# Nanobody edits against the phosphatase SSU72

The target is RNA polymerase II subunit A C-terminal domain phosphatase SSU72.

Target sequence: MVKFAVICASNMNRSMEAHYQLKKHGYNIQSFGTGSAVRLPGPTANQPNIYNFGTPYNKIHSDLKTQDKALYTRNGLLMMLDRNRNVKAAPQRFHDDSRPFDVIFTCEERVFDAVCEELLARAGVNSRPVHVINVDIEDNHKESVIGAKTILELARQIVASRDLERDMDFIIEDVQTRMPHRLLYTMAFY

Starting nanobody (VHH), numbered sequentially along the chain: QVQLVESGGGLVQAGGSLRLSCTASGRTSSIRIMAWFRQAPGKERDRVSAITIRSGRTWYHDSVKGRFTISRDNAKNTVYLQMNSLKPEDTAVYYCAALVVSVTGGVGSTFYWGQGTQVTVSS

Computed backbone of the complex, before any changes:
């Protein structure tokens, strides 16, 4: 069984839509963020909502609803948090979790770089390959849904492969030509 | 598609310093991380330090933290390892490594090694 992870900055939107979709299709999936904190839009650009990783999605939902229900209904954050709390309890930070994965999806290049750095720091005596695939996804609702379809297709082809190390280049090329997202790929060791 | 050449190794007394260099050539725009590894006689190759090329974030093995400093010169496609307060247990062949990315599903290795440079620390 292939162990998947999907990672964005805050473990709120892009990684959670992909987590929801892969979980719904029966894949072995976890999700994380790489940031130092969970960052969400606030009333203005200068007033973001900041939470620690580990703060339950249910608590974040309640806080934002109390702060300004109309605003956070209109910008879609309450709906996003409803989806999130049905997938898992709280946003999790990749650096705080030591579980091994076979394939890691990232949602932007900064996250890709951070994940590869962390994997290099974890490398042990029995280094095993981990495939890291970046799917550039803009952090908004529409693009997170489209991006999750690309991640789901990648997961489908990965699970169907009889020899992933042989097949990954073909899988990447096929998805790159058929779907709108720019992909980056590397194989790291841990 | 990426070649790595180390330099700066040699013999040094305990407590001394050396600076290693690693210069990359070929498809250097694909490099995301450069790192130093070392292999002492009879031991497995082990991680020493790493740097992310685009952001400059660094990592150090606990045994060298505070004594070694990794840095980069992106204009020269070069990373450096400044090794201070050297100890006999730092004696090893030091290897440069690079983690590269595939932009469009290209084939080939994603992890490249240099030939190594010998560092010997005498007591």
């Amino acid at each position: 069984m292939v162990k998947f992870a999907v990672i964005c900055a805050s473990n709120m939107n892009r990684s959670m839509e992909a987590h929801y979709q892969l979980k719904k299709h029966g894949y072995n999936i976890q999700s994380f963020g790489t940031g130092s904190a969970v960052r969400l839009p606030g009333p203005t650009a200068n007033q973001p909502n900041i939470y620690n990783f580990g703060t339950p999605y249910n608590k974040i939902h309640s806080d934002l609803k109390t702060q300004d229900k109309a605003l956070y209904t209109r910008n879609g954050l309450l709906m996003m948090l409803d989806r999130n709390r049905n997938v898992k309890a709280a946003p999790q930070r990749f650096h705080d979790d030591s579980r091994p994965f076979d394939v890691i999806f990232t949602c932007e290049e900064r996250v890709f770089d951070a994940v590869c750095e962390e994997l290099l720091a974890r490398a042990g005596v029995n280094s095993r390959p981990v495939h890291v695939i970046n799917v550039d996804i803009e952090d908004n609702h529409k693009e997170s849904v489209i991006g999750a379809k690309t991640i789901l297709e990648l997961a489908r082809q990965i699970v169907a492969s009889r020899d992933l190390e042989r097949d990954m280049d073909f899988i990447i090329e096929d998805v790159q030509t058929r779907m709108p997202h720019r992909l980056l790929y590397t194989m790291a060791f841990y | 598609q990426v070649q790595l050449v180390e330099s700066g190794g040699g013999l040094v007394q305990a407590g001394g310093s050396l600076r290693l260099s690693c210069t990359a050539s070929g498809r250097t725009s694909s490099i995301r991380i450069m790192a130093w590894f070392r292999q002492a006689p009879g031991k497995e190759r082990d991680r020493v330090s790493a740097i992310t090329i685009r952001s400059g974030r660094t990592w150090y093995h606990d045994s060298v933290k505070g004594r070694f400093t990794i840095s980069r010169d992106n204009a020269k496609n070069t990373v450096y390892l400044q090794m201070n307060s050297l100890k006999p247990e730092d004696t090893a062949v030091y290897y440069c490594a690079a983690l590269v990315v595939s932009v469009t599903g290209g084939v080939g290795s994603t992890f490249y090694w240099g030939q190594g440079t010998q560092v010997t620390v005498s007591s």

All structures and outcomes here come from computational prediction, not from laboratory measurement.

## G to L at position 108

Changing G to L at position 108, in CDR3, leaves predicted binding about the same. Neither the glycine nor the leucine makes a stable contact with the target, so the added hydrophobic bulk appears to have no partner. Elsewhere, binder F37 comes to rest against target L120, while binder S102 stops packing against target Y185. The starting nanobody remains the working design.

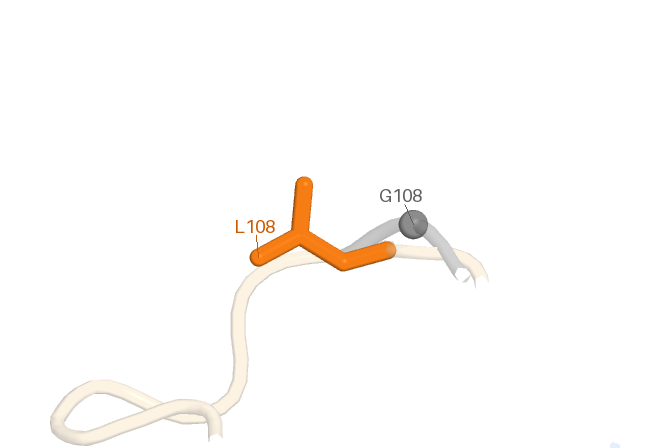
G to L at position 108, with no target residue near enough to draw; close-ups show the old side chain in gray, the new one in orange and target residues in blue. Only one of the repeated predictions is pictured each time, with dashes for its possible hydrogen bonds; the text counts only contacts that most of the models share.

## I to T at position 33

With I to T at position 33, in CDR1, the modelled interface deteriorates. The isoleucine lies against C116 and E117 on a target helix. The mutant cannot be placed on the target with confidence, so its contacts are unknown. Threonine is smaller and more polar, and the loss of nonpolar surface is a plausible cause. The working design keeps I33.

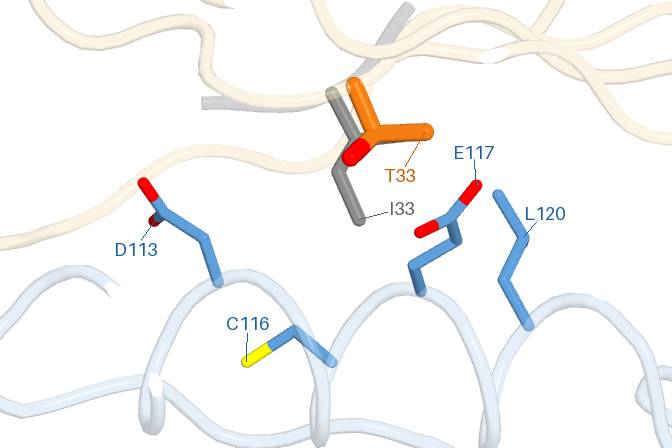
I to T at position 33, shown with target D113, C116, E117 and L120.

## G to Y at position 106

The edit G to Y at position 106, in CDR3, has no clear effect on the modelled interaction. Glycine only grazes target D169, and the much larger tyrosine does no more, which suggests that the ring finds no useful surface. Binder S102 again loses its packing against target Y185. The edit is not carried forward.

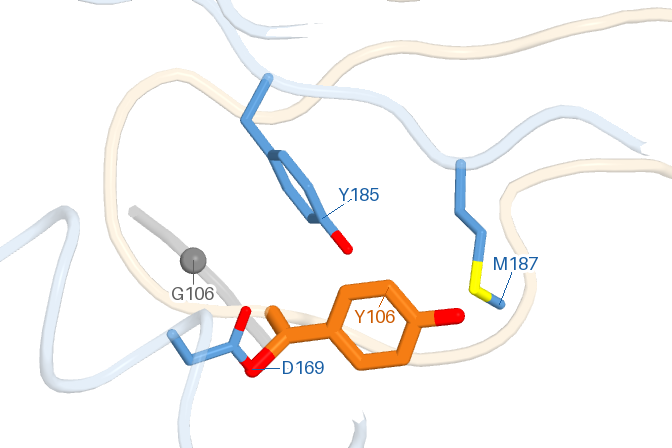
G to Y at position 106, shown with target D169, Y185 and M187.

## I to L at position 33

Predicted binding holds level with I to L at position 33. Where isoleucine meets target C116 and E117, leucine meets E117 and L120, a little further along the same helix. The packing between binder S102 and target Y185 is lost here too. Together with the threonine mutant, this suggests that position 33 needs a sizeable hydrophobic side chain but tolerates a different branching pattern. I33 stays.

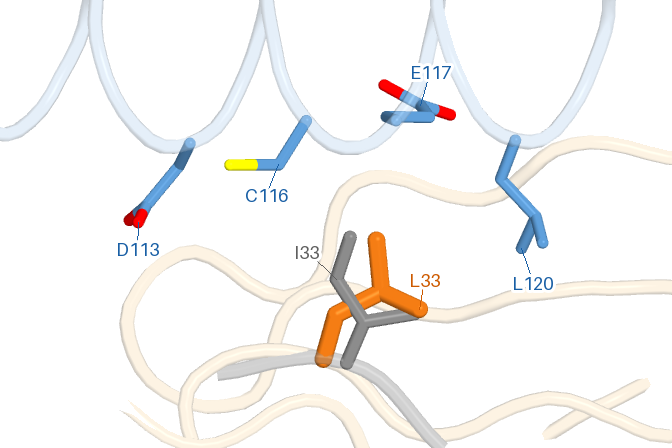
I to L at position 33, shown with target D113, C116, E117 and L120.

## A to G at position 50

Changing A to G at position 50, in CDR2, makes little difference to the modelled interface. The alanine just brushes target L120, and glycine has no lasting contact. Binder L99 now lies against L120, which may make up for the missing methyl group. The working design is unchanged.

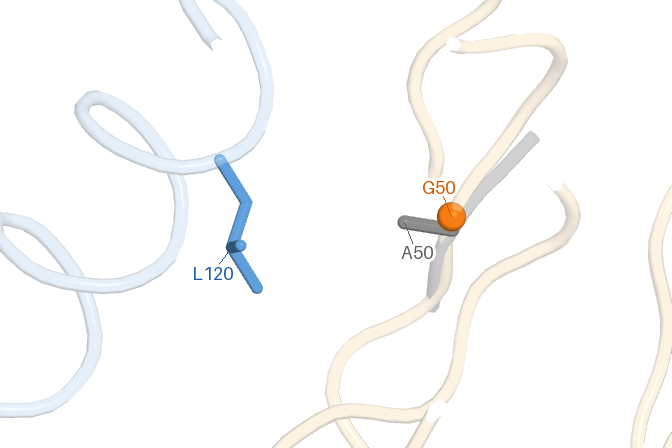
A to G at position 50, shown with target L120.

## T to A at position 52

The edit T to A at position 52, in CDR2, is predicted to strengthen binding. Both side chains sit against target E117, and the new contacts appear at neighboring positions. Binder R54 gains a salt bridge to target D113, and binder S55 gains a hydrogen bond to E117. The smaller alanine probably lets the loop settle against the acidic helix so that these polar groups reach their partners. This mutant becomes the working design.

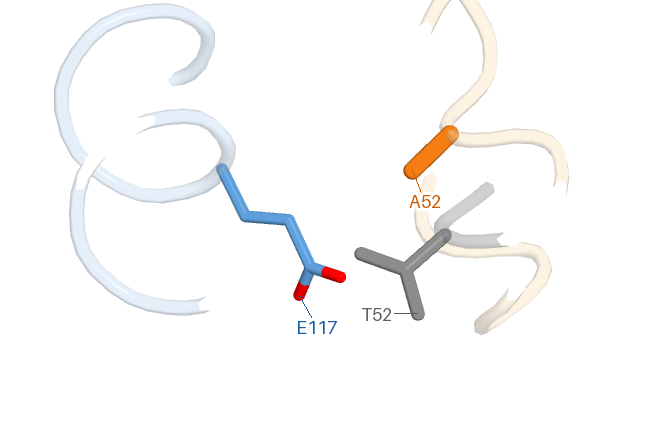
T to A at position 52, shown with target E117.

## V to E at position 103

With V to E at position 103, in CDR3, predicted binding is essentially unchanged. Valine makes only glancing contact with L183 and L184 on a target strand, whereas glutamate forms a salt bridge with target R182. The new charge pair may simply repay the cost of taking those groups partly out of water. The working design keeps V103.

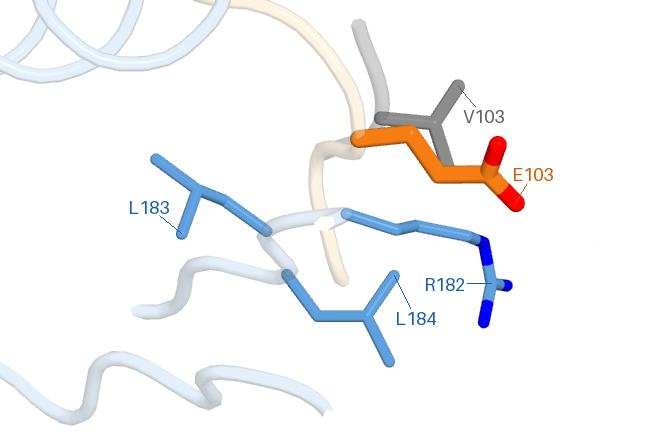
V to E at position 103, shown with target R182, L183 and L184.

## W to Y at position 59

The modelled interaction gets weaker with W to Y at position 59, in CDR2. Tryptophan covers target A121 in the helix and A123 in the adjoining loop. Tyrosine loses both contacts and only skims target L120. Its smaller ring seems unable to span this patch of short nonpolar side chains, and the edit is dropped.

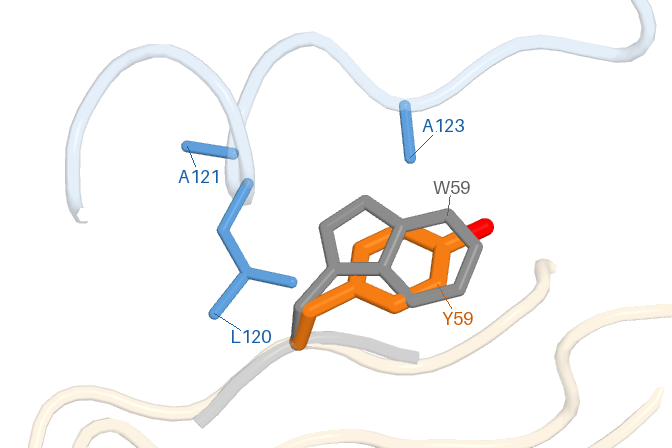
W to Y at position 59, shown with target L120, A121 and A123.

## W to I at position 59

Changing W to I at position 59 is predicted to weaken binding. Isoleucine keeps the contact with target A121 and reaches L120, but gives up A123. Since neither a smaller aromatic nor an aliphatic side chain matches tryptophan, the broad, flat indole ring is likely what suits this site. W59 stays in the working design.

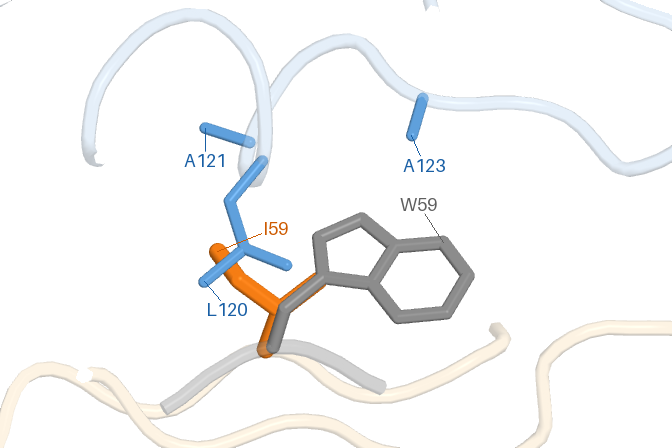
W to I at position 59, shown with target L120, A121 and A123.

## V to A at position 101

With V to A at position 101, in CDR3, the modelled interface improves. Alanine nestles against the same target residues as valine, F112 in a helix and L184 in a strand. In addition, binder V103 gains a backbone hydrogen bond to target Q176, and binder V107 makes contact with target M187. A methyl group apparently suffices in this hydrophobic spot, and the reduced bulk may let the rest of CDR3 fit better. A101 joins A52 in the working design.

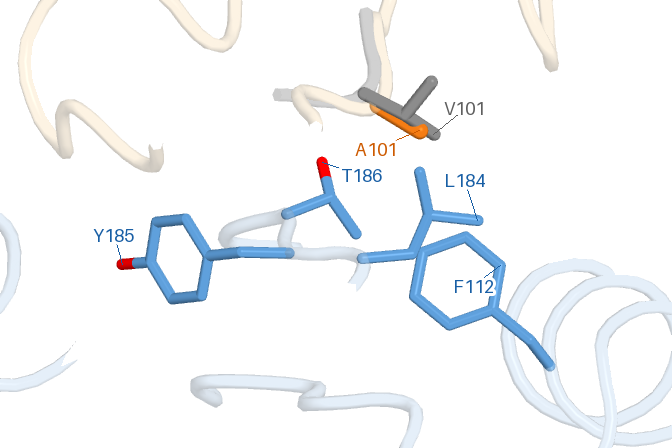
V to A at position 101, shown with target F112, L184, Y185 and T186.

## G to Y at position 105

Predicted binding is far weaker after G to Y at position 105, in CDR3. The glycine lies lightly against target D169, I172 and Y185. Tyrosine instead leans on target E173, and binder V107 loses its contacts with target E165 and M187. The ring probably has no room where the glycine sits and displaces this stretch of the loop, though the loss of glycine's backbone flexibility could also matter. The working design keeps G105.

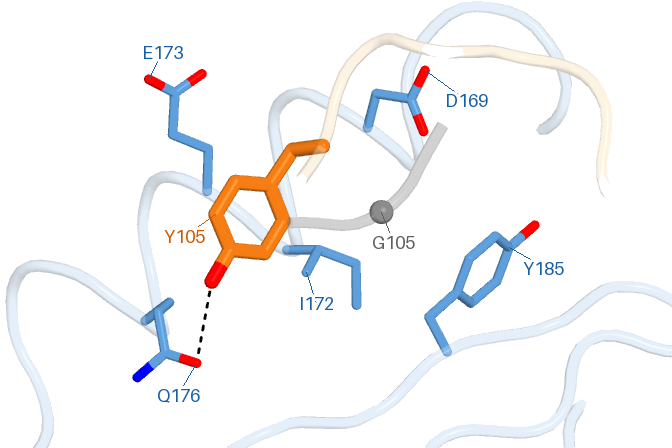
G to Y at position 105, shown with target D169, I172, E173, Q176 and Y185.

## V to F at position 103

The modelled interface deteriorates with V to F at position 103. Phenylalanine preserves the backbone hydrogen bond that valine makes to target Q176 and adds packing against target R182 and L184, so the contacts do not explain the decline. As with glutamate at this position, an added side-chain contact brings no predicted benefit. V103 is retained.

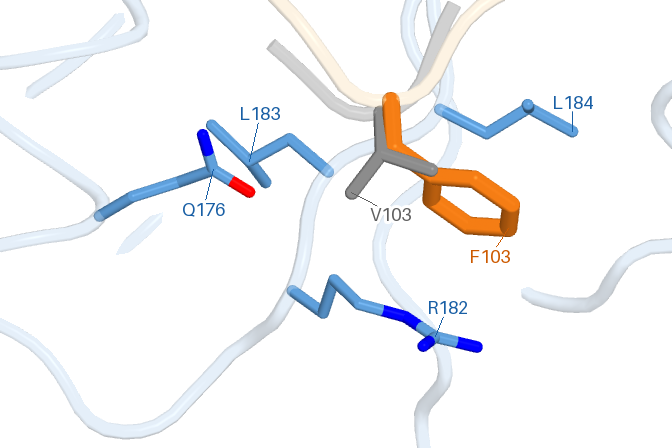
V to F at position 103, shown with target Q176, R182, L183 and L184.

## S to Q at position 55

The edit S to Q at position 55, in CDR2, is predicted to weaken binding. Serine hydrogen-bonds to target E117, while the longer glutamine gives up that bond and lies against target R110 and D113. Binder A52 loses contact with E117, and binder A50 with target L120. Binder I33 picks up E117, and the framework residue R47 moves its hydrogen bond from the backbone of target L120 to that of A121, which it also rests against. These shifts suggest that a short hydrogen-bond donor holds CDR2 better on the helix. The working design keeps S55.

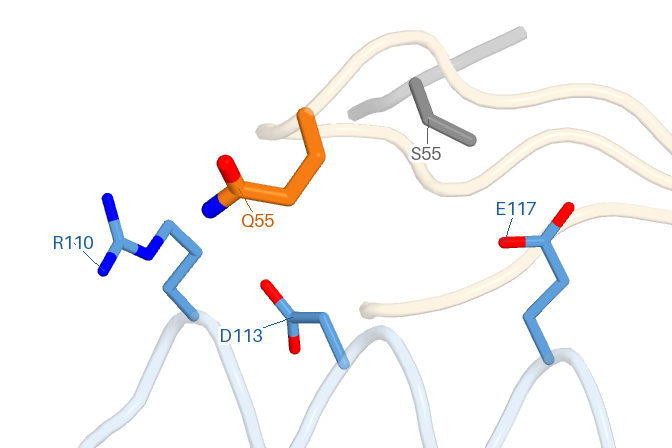
S to Q at position 55, shown with target R110, D113 and E117.

## R to G at position 57

With R to G at position 57, in CDR2, the modelled interaction gets weaker. Arginine lies along target E117 and forms a salt bridge with target E118, whereas glycine hardly reaches E117. Binder A52 and S55 also lose their hold on E117, and binder R54 loses its salt bridge to target D113.

New contacts do not compensate: binder I33 meets target E117, binder T58 makes a backbone hydrogen bond to it, and binder L99 meets target C116. The long, positive side chain appears to anchor CDR2 on this acidic surface, and R57 stays.

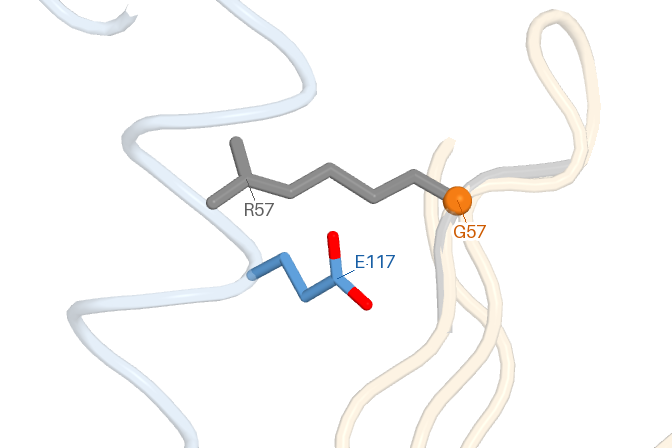
R to G at position 57, shown with target E117 and with the old binder laid onto the new pose.

## S to T at position 102

Predicted binding is stronger with S to T at position 102, in CDR3. Both residues form a backbone-to-backbone hydrogen bond with Y185 on a target strand, and binder V103 loses its backbone hydrogen bond to target Q176. The contacts therefore do not account for the gain. One possibility is that the β-branched threonine favors the extended backbone shape needed to pair with a strand. The edit enters the working design.

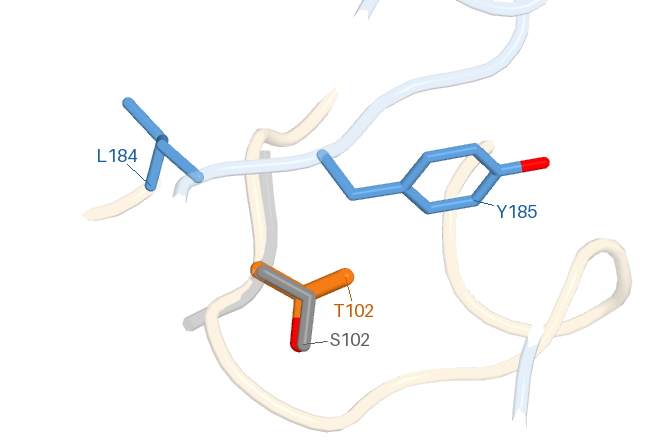
S to T at position 102, shown with target L184 and Y185.

## The resulting design

The best design overall combines T to A at position 52, V to A at position 101 and S to T at position 102. Its interface is modelled with confidence, and its predicted binding is far stronger than that of the starting nanobody.

Final sequence: QVQLVESGGGLVQAGGSLRLSCTASGRTSSIRIMAWFRQAPGKERDRVSAIAIRSGRTWYHDSVKGRFTISRDNAKNTVYLQMNSLKPEDTAVYYCAALVATVTGGVGSTFYWGQGTQVTVSS

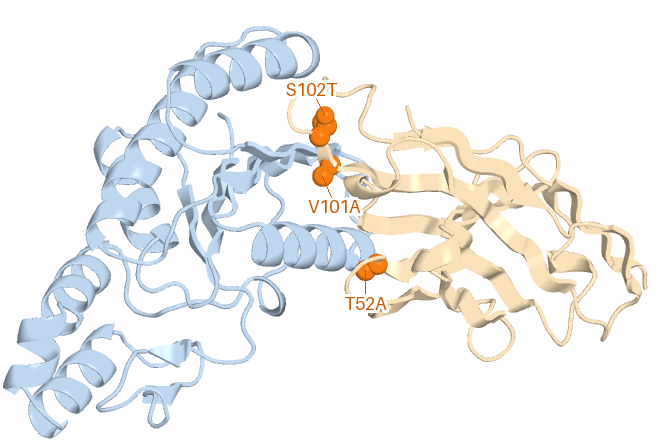
The whole final complex, with the target in pale blue, the binder in pale orange and the side chains that differ from the start as orange spheres.

## What SSU72 wants from a binder

On the acidic helical surface, the predictions favor positive charge supported by short side chains. Binder R32 and R54 pair with target E109 and D113, and binder R57 pairs with target E118. Around target E117, alanine is preferred at binder position 52 and serine at 55.

On the neighboring nonpolar patch of target C116, L120 and A121, the predictions favor isoleucine or leucine at binder position 33 and tryptophan at 59. Binder R47 and A50 also meet target L120.

Along the target strand, the favored CDR3 relies on backbone hydrogen bonds, from binder V100 to target T186 and from binder T102 to target Y185. Alanine suits binder position 101, against target F112 and L184. Binder V107 adds packing against target E165 and M187, and binder T110 against target Y185 and T186.

The predictions argue most strongly against replacing binder G105 with a bulky residue such as tyrosine. They also disfavor a small polar residue at 33, a longer side chain at 55, loss of the arginine at 57, smaller replacements for W59 and phenylalanine at 103. Extra bulk at 106 or 108 brings no predicted gain, and neither does a salt bridge from 103.